# Side-chain replacements in an antibody Fv against Veg protein

The site on Veg protein posed an awkward chemical problem: much of it was charged, with acidic side chains and arginines spread over helix, strand and loop, and hydrophobic residues scattered among them. A binder covering such a surface must make up for the water it displaces, giving polar groups new partners while fitting against whatever nonpolar surface is available.

Target sequence: MARNALLDIKRSLDGHIGERILLKANGGRRKTVERSGILEETYPSVFVVKLDDDQLFERVSYSYADILTETVELTVCRENEHIRITFVQQ

Starting antibody Fv: VH: QVQLVESGGGVVQPGRSLRLSCASSGFTVSDYGMHWVRQPPGKGLEWVAFIQAKGGRQYYSDSVKGRFTISRDNSKNTVYLQMNSLRAEDTALYYCARESWTGGKLVGFAYWGQGTLVTVSS VL: EIVLTQSPSSLSASVQDRVTITCRASQVVSIWFAWFQQKPGKAPKLLIYATNNLQSGVPSRFRGSGSGTDFTLTISSLQPEDFATYYCQQLWSLRPTFGGGTKVDIK

Here is the predicted structure of the unmutated complex.
């Protein structure tokens, strides 16, 4: 049986609430959009990022399915280490 | 090289307070989740508290919630456990442990200190 | 709280025996599971993470397996240095918990 990959992705993000992240959106459009900010909250179906710059929107949300399908790539950024959050397979 | 050194343990009476320190070196303490785990003499491991990396949250076992507070001082690269209203059942060797990740998998508690002993007795 | 029921609480075995320790979680914990070895007077040492991943520096005779709620640590050929207490841990919750431990004595 397939593992519940969305719950595993959420659990990975739960461990990084409050950390700095980099998002790359690559839904097959003309260019990749990069955003950075703080992982603010992990709701049951979506997570919320408080964005760094003074944009029209202060926050953005994505689904865990966006991570699973690689529509959005999420990297946790630390001083000496970057952690890509992806589907965790055994 | 990653090192964790606990200190601040000792003998105290029930109802008193004690603050433990976990001095860290070889890494920036605010970049990692940090945990306290205790072990009563001759008994098993019991998780106590967790502070997430930067801007994150704190979590406590039910046995210590409301009495213990985990905190971090980045300027000293040190994690603290403030223990209030101590009870005899809090007697244990207290370890700090660093959370680790590799390849998107949680490695967990790869690094431990050697512990500091807290004895609560009347 | 996720309760881990570890068994047996103790065992005796001979050098080169196959040793199996089990741990059952009170709810599904997916892959977020670890095993530790602890010798008297020492801090716990991580053996297995994420159910079946061998930590660096750990001998290949140690193997983790399981899924969901049922997890196993196997030592394929027990060595004299494996005389220790072993603990399982779940990390599914942001409040991790440990099993009660298994003391392994060598006959």
């Amino acid at each position: 049986m397939a593992r519940n990959a969305l719950l595993d992705i959420k659990r990975s993000l739960d461990g990084h609430i409050g950390e700095r992240i980099l998002l790359k959106a690559n839904g097959g459009r003309r260019k990749t959009v990069e955003r950075s900010g703080i992982l603010e909250e992990t709701y049951p179906s979506v997570f919320v990022v408080k964005l760094d710059d003074d944009q029209l929107f202060e926050r953005v949300s994505y689904s865990y399915a966006d991570i699973l399908t690689e529509t959005v790539e999420l990297t946790v950024c630390r001083e000496n280490e970057h952690i890509r959050i992806t589907f965790v397979q055994q | 090289q990653v090192q964790l050194v606990e200190s601040g343990g000792g003998v105290v009476q029930p109802g008193r307070s004690l603050r433990l320190s976990c001095a860290s070196s070889g890494f920036t303490v605010s970049d990692y989740g940090m945990h306290w785990v205790r072990q009563p003499p001759g008994k098993g491991l019991e998780w106590v508290a967790f502070i997430q990396a930067k801007g994150g949250r704190q979590y406590y076992s039910d046995s210590v919630k409301g009495r213990f507070t985990i905190s971090r001082d980045n300027s000293k690269n040190t994690v603290y456990l403030q223990m209030n209203s101590l009870r005899a059942e809090d007697t244990a060797l207290y370890y700090c442990a660093r959370e680790s990740w590799t390849g998107g998998k949680l490695v967990g508690f790869a690094y431990w200190g050697q512990g500091t002993l807290v004895t609560v007795s009347s | 709280e996720i309760v881990l029921t570890q068994s047996p609480s103790s065992l005796s075995a001979s050098v080169q025996d196959r040793v199996t320790i089990t741990c059952r979680a009170s709810q599904v914990v997916s892959i977020w599971f670890a095993w530790f070895q602890q010798k008297p007077g020492k801090a716990p040492k991580l053996l297995i993470y994420a159910t079946n991943n061998l930590q660096s520096g750990v001998p290949s005779r140690f193997r983790g397996s399981g899924s969901g709620t049922d997890f196993t640590l196997t030592i394929s050929s027990l060595q004299p240095e494996d005389f220790a207490t072993y603990y399982c841990q779940q990390l599914w919750s942001l409040r991790p918990t440990f099993g009660g431990g298994t003391k392994v004595d060598i006959k």

All structures and binding effects described here were predicted by computation, and none was measured experimentally. Binder residues are marked VH or VL, and numbering runs sequentially along each chain instead of following an antibody scheme. Each variant was built on the best design so far, called the baseline, and compared with it.

1. Once VH Tyr32Lys was introduced, the binder was predicted to hold the target far more loosely. In CDR-H1, the tyrosine had formed a hydrogen bond with Veg Glu81. Lysine could in principle pair with that carboxylate, but the variant gave no reliable bound structure, so its contacts could not explain the loss. The starting design remained the baseline.

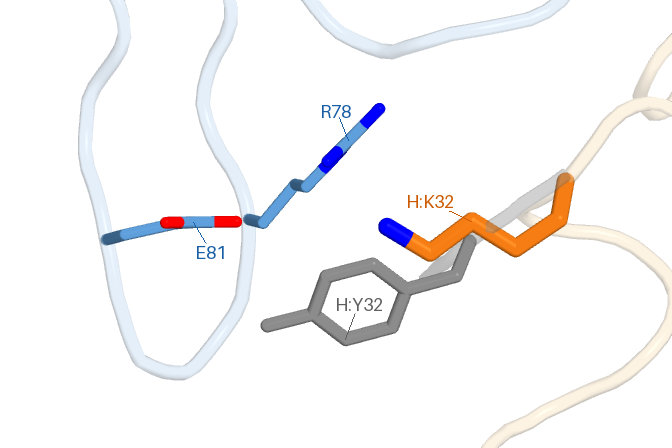
VH Tyr32Lys is shown with the old side chain in gray, the new one in orange, and Veg Arg78 and Glu81 in blue. The close-ups each come from a single predicted structure, whose polar contacts are dashed; a bond that most other predictions lack is treated as absent in the text.

2. In the computational screen, VL Ser30Lys was predicted to weaken binding severely. This CDR-L1 serine had hydrogen-bonded to Asp8 on the target's helix, and with lysine the complex could not be modelled with confidence. An opposite charge was apparently not enough, perhaps because the long side chain carried its amine past the carboxylate. Serine stayed.

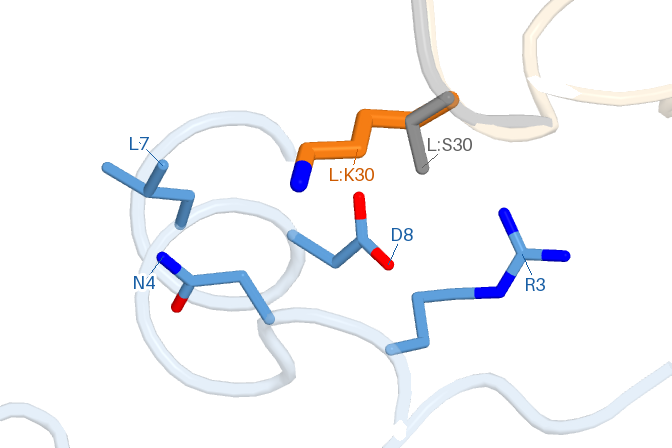
VL Ser30Lys is laid onto the earlier design's pose beside Veg Arg3, Asn4, Leu7 and Asp8.

3. For binding the target, VL Trp92Leu with VL Leu94His was predicted to be far inferior to the baseline. In CDR-L3, the tryptophan had rested against Veg Leu7 and Arg11 while its backbone hydrogen-bonded to that arginine, and the leucine had lain against Veg Asp14. No dependable pose emerged. Losing the aromatic face or adding a polar ring could each have been responsible, and both replacements were dropped.

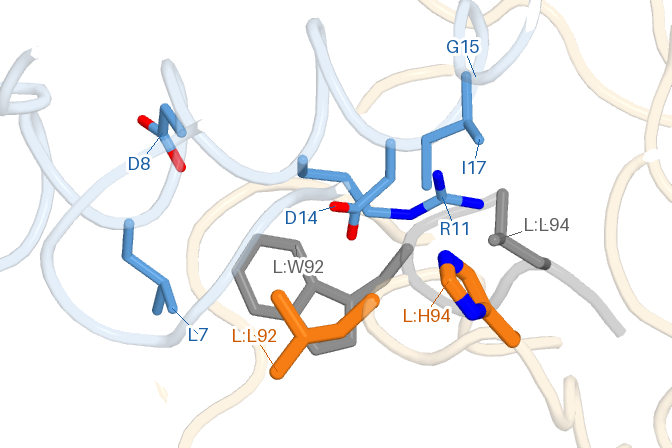
VL Trp92Leu and VL Leu94His appear with target residues including Leu7, Arg11 and Asp14.

4. When the binder carried VH Trp101Ala, its computed affinity fell sharply. The CDR-H3 indole had spanned Ser12 and His16 on the target's helix and Ile83 on a strand. A methyl group could hardly fill that space, which probably explained why no convincing complex was found. The baseline was unchanged.

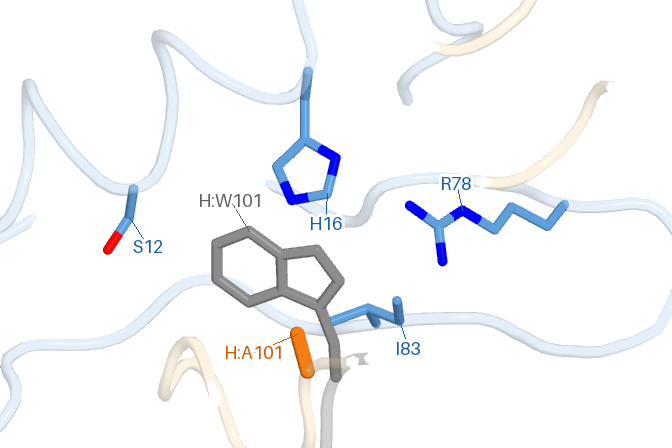
VH Trp101Ala is shown among Veg Ser12, His16, Arg78 and Ile83.

5. The VL Ser93Tyr replacement badly compromised predicted affinity. The serine, in CDR-L3, had only grazed Veg Arg11, so there was little direct contact to lose. The bulky ring may have crowded the interface or disturbed the loop, although the variant's placement was too uncertain to tell. It was discarded.

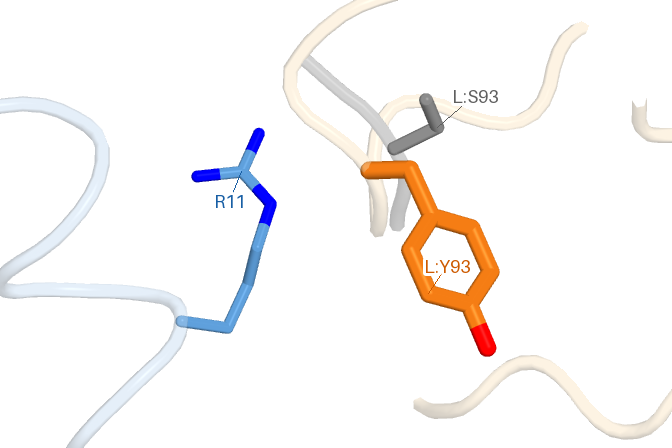
VL Ser93Tyr is superimposed on the earlier pose next to Veg Arg11.

6. The binder with VL Ser30Met roughly matched the baseline in predicted binding. It exchanged the hydrogen bond to Veg Asp8 for packing against Veg Asn4, Leu7 and Asp8. Nearby, VL Trp32 gained contact with Veg Ser12, while VL Ile31 lost contact with Veg Val88. A flexible, uncharged side chain seemed able to compensate for the missing bond, but with no net gain, serine was retained.

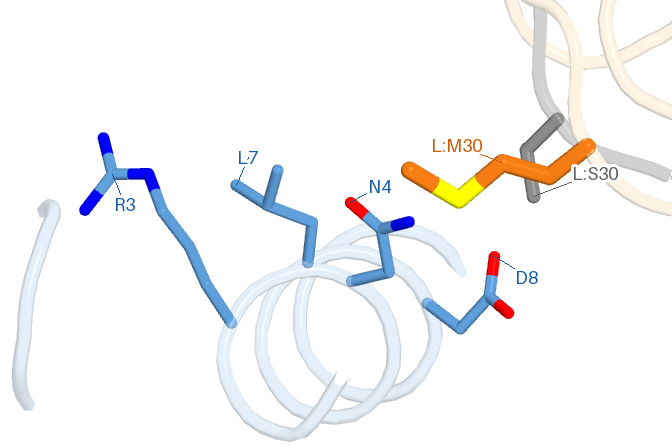
VL Ser30Met is drawn with Veg Arg3, Asn4, Leu7 and Asp8.

7. With VL Leu94Glu in place, the binder was expected to bind much more loosely. Leucine had packed against Veg Asp14, so the replacement would have brought two carboxylates together. Repulsion was a plausible cause, though there was no trustworthy structure to confirm it. Leucine was kept.

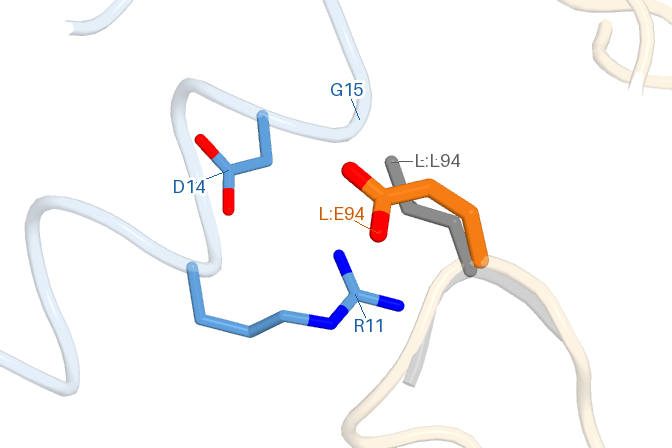
VL Leu94Glu is overlaid on the earlier pose near Veg Arg11, Asp14 and Gly15.

8. In the screen, VL Trp92Phe was predicted to strengthen binding. Phenylalanine preserved both the backbone hydrogen bond to Veg Arg11 and the packing against it, while giving up contact with Veg Leu7. VL Trp32 also gained contact with Veg Ser12. Aromatic faces suit arginine's flat, cationic end, and the smaller ring may have let VL settle better against the helix. This variant became the baseline.

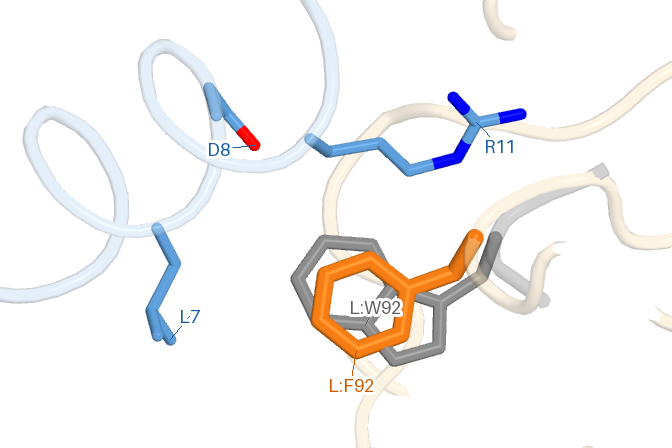
VL Trp92Phe is shown beside Veg Leu7, Asp8 and Arg11.

9. In terms of modelled binding, the combination of VH Tyr32Gln, VH Trp101Phe and VH Gly104Lys left the binder far below the baseline. The tryptophan had covered Veg Ser12, His16 and Ile83. In this baseline the tyrosine had only brushed Veg Arg78 and Glu81, as the glycine had Veg Ile83, Arg84 and Val88. A smaller ring, or a lysine near the target's arginine, might have hurt, but without a credible pose the causes could not be separated. None was carried forward.

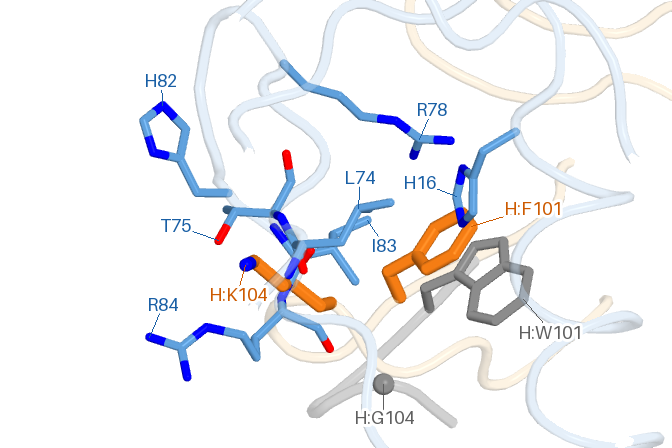
VH Gly104Lys and VH Trp101Phe are laid onto the earlier pose among target residues including His16, Arg78, Ile83 and Arg84.

10. When the binder carried VH Lys54Tyr and VL Phe92Asp, its predicted affinity dropped steeply. The CDR-H2 lysine had lain against Veg Glu19, and the phenylalanine against Veg Arg11. The pair removed a positive charge beside an acid and a ring beside an arginine, and either loss could have mattered. No binding arrangement was well supported, and the baseline stood.

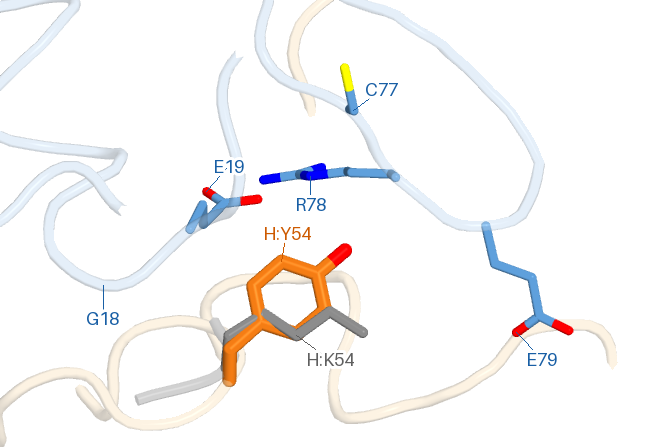
VH Lys54Tyr is superimposed on the earlier pose with Veg Gly18, Glu19, Cys77, Arg78 and Glu79.

11. Together, VL Ser30Ala and VL Leu91Arg greatly reduced computed affinity. Alanine lacked the hydroxyl that had bonded to Veg Asp8. The leucine had bonded to Veg Arg11 through its backbone, so arginine there may have put like charges close together. The complex was too uncertain to assign blame, and both were set aside.

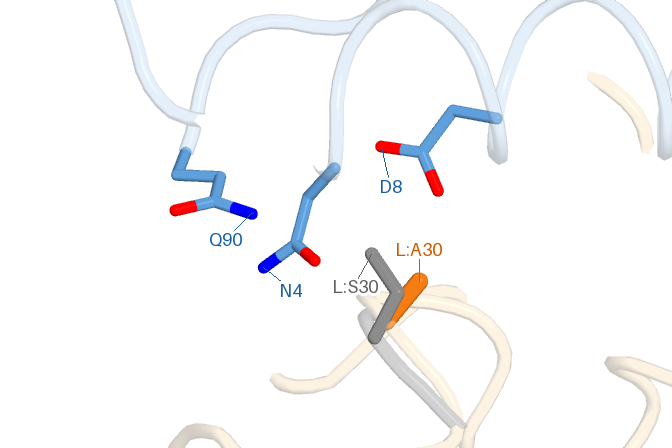
VL Ser30Ala is overlaid on the earlier pose near Veg Asn4, Asp8 and Gln90.

12. The binder with VH Thr28Ser underperformed the baseline in predicted binding. The CDR-H1 threonine had hydrogen-bonded to Veg Glu79, whereas serine scarcely reached it, and VH Asp31 lost its bond to the same glutamate's backbone. Both side chains have a hydroxyl, so threonine's extra methyl group probably helped to orient it. Threonine stayed.

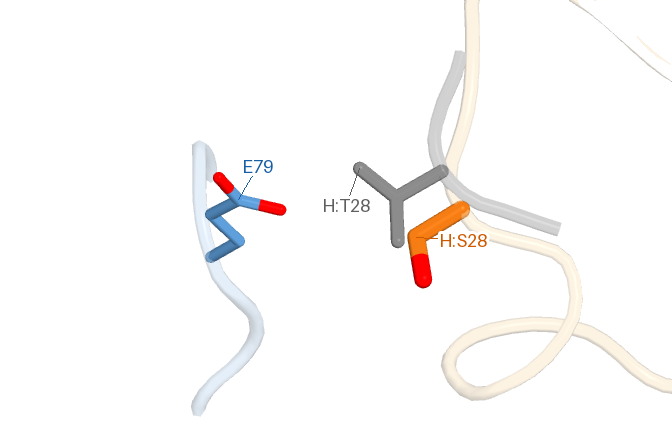
VH Thr28Ser is shown next to Veg Glu79.

13. Once VH Trp101Tyr and VL Ile31Tyr were introduced, the binder was predicted to grip the target far more tightly. VH Tyr101 gave up packing against Veg Ser12, still covered Veg His16 and Ile83, and added a hydrogen bond to the histidine. VL Tyr31 kept isoleucine's contacts with Veg Val88 and Gln90 and also reached Veg Asp8. Elsewhere, VH Gln52 gained a hydrogen bond to the backbone of Veg Gly15, and VL Leu94 met Veg Arg11. Rings with polar tips seemed to suit this mixed surface, though neither replacement could be credited alone. Both entered the baseline.

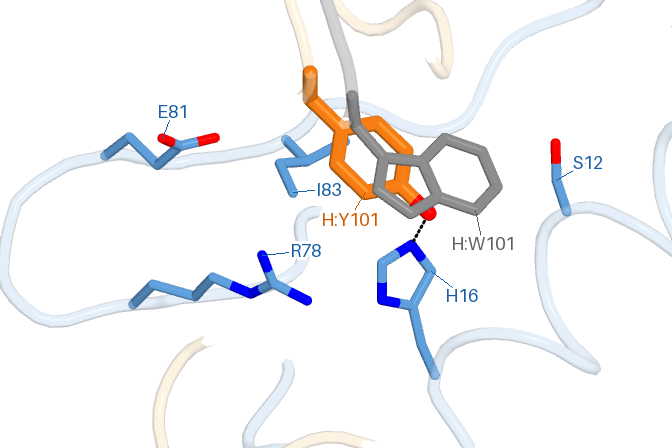
VH Trp101Tyr is drawn with Veg Ser12, His16, Arg78, Glu81 and Ile83.

14. In the screen, VH Asp31Glu with VL Phe92Ser was predicted to weaken binding greatly. Glutamate kept aspartate's hydrogen bonds to Veg Arg78 and Glu79 and added packing against the arginine, but remained near the like charge of Veg Glu79. Serine lost both the packing and the backbone bond to Veg Arg11. VL Ser30 and VL Trp32 lost their hydrogen bonds to the side chain of Veg Asp8, and VH Gln52 lost its bond to Veg Gly15. A new salt bridge from VH Glu99 to Veg Arg11, and new backbone-mediated bonds from VL Tyr31 and VL Trp32 to Veg Asp8, apparently did not compensate. The pattern suggested the missing ring as the cause without isolating it. Neither replacement was kept.

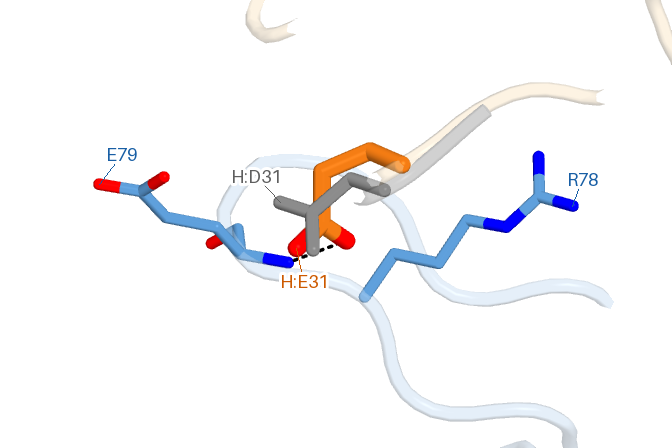
VH Asp31Glu appears beside Veg Arg78 and Glu79.

15. For binding the target, VL Ser30Val was predicted to be much poorer than the baseline. Valine could not reproduce serine's hydrogen bond to Veg Asp8, and no reliable pose was obtained. Since methionine had been tolerated without that bond in an earlier background, valine's short, branched shape may have prevented similar compensating packing. Serine again remained.

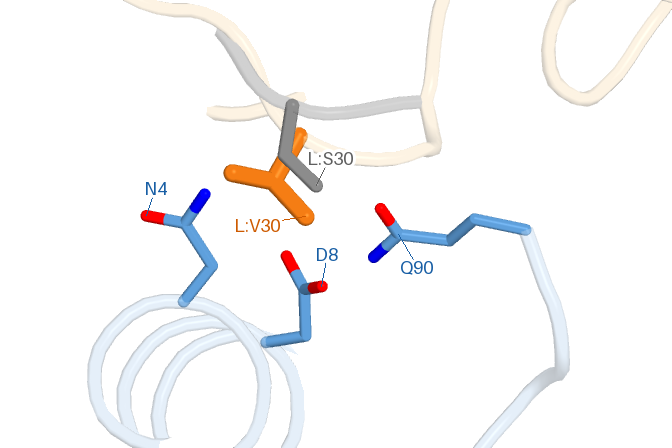
VL Ser30Val is laid onto the earlier pose beside Veg Asn4, Asp8 and Gln90.

16. When the binder carried VH Tyr32Lys, VH Gly104Pro and VL Thr51Ile, its predicted affinity rose. Lysine replaced tyrosine's hydrogen bond to Veg Glu81 with a salt bridge, despite lying near the positive Veg Arg78. Where glycine had skimmed Veg Ile83 and Arg84, proline packed against Veg Thr86 and Val88 and may have stiffened CDR-H3. In CDR-L2, threonine had made no consistent contact, and isoleucine only just reached Veg Gln90. VH Asp31 also gained packing against Veg Glu79. The same lysine had fared very poorly alone in variant 1, so its effect appeared to depend on its companions or on the intervening changes. All three were adopted.

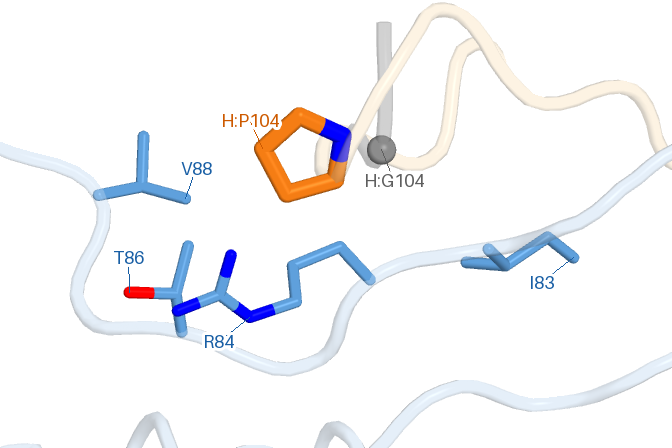
VH Gly104Pro is shown with Veg Ile83, Arg84, Thr86 and Val88.

Variant 16 was the best design overall, with a confidently modelled interface and far better predicted binding than the start. It carried VH Tyr32Lys, Trp101Tyr and Gly104Pro, together with VL Ile31Tyr, Thr51Ile and Trp92Phe.

Final design: VH: QVQLVESGGGVVQPGRSLRLSCASSGFTVSDKGMHWVRQPPGKGLEWVAFIQAKGGRQYYSDSVKGRFTISRDNSKNTVYLQMNSLRAEDTALYYCARESYTGPKLVGFAYWGQGTLVTVSS VL: EIVLTQSPSSLSASVQDRVTITCRASQVVSYWFAWFQQKPGKAPKLLIYAINNLQSGVPSRFRGSGSGTDFTLTISSLQPEDFATYYCQQLFSLRPTFGGGTKVDIK

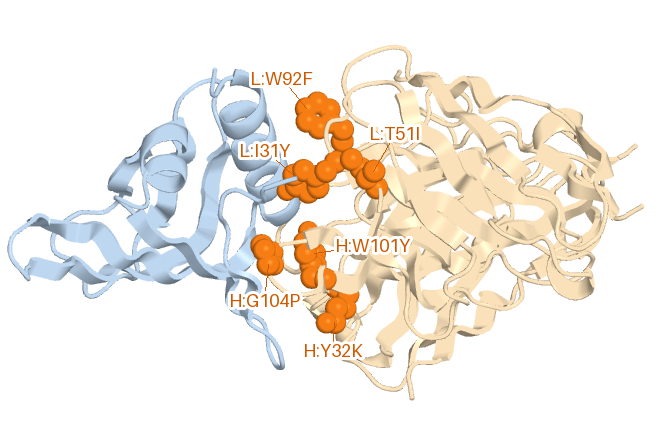
The whole final complex shows Veg in pale blue and the binder in pale orange, with side chains that differ from the start as orange spheres.

Along the target's helix, the predictions favored aromatic packing supported by hydrogen bonds: phenylalanine at VL 92 against Veg Arg11, VL Ser30 and VL Trp32 bonded to Veg Asp8, and the jointly introduced tyrosines at VH 101 and VL 31, which linked the helix to Veg Ile83 and Val88. At the target's loops, they favored threonine at VH 28 for Veg Glu79 and, as part of a combination, proline at VH 104 against Veg Thr86 and Val88 with lysine at VH 32 facing Veg Glu81. VH Gln52 bonded to the helix backbone and VH Arg57 paired with Veg Glu41, though neither was varied.

The predictions disfavored alanine at VH 101, tyrosine at VL 93, glutamate at VL 94, and lysine or valine at VL 30. Every variant lacking a ring at VL 92 also fared badly, although each carried a second replacement. Despite the site's many charges, no charged side chain introduced on its own improved predicted binding, and the modelled preference was mostly for well-fitted rings and well-placed hydroxyls.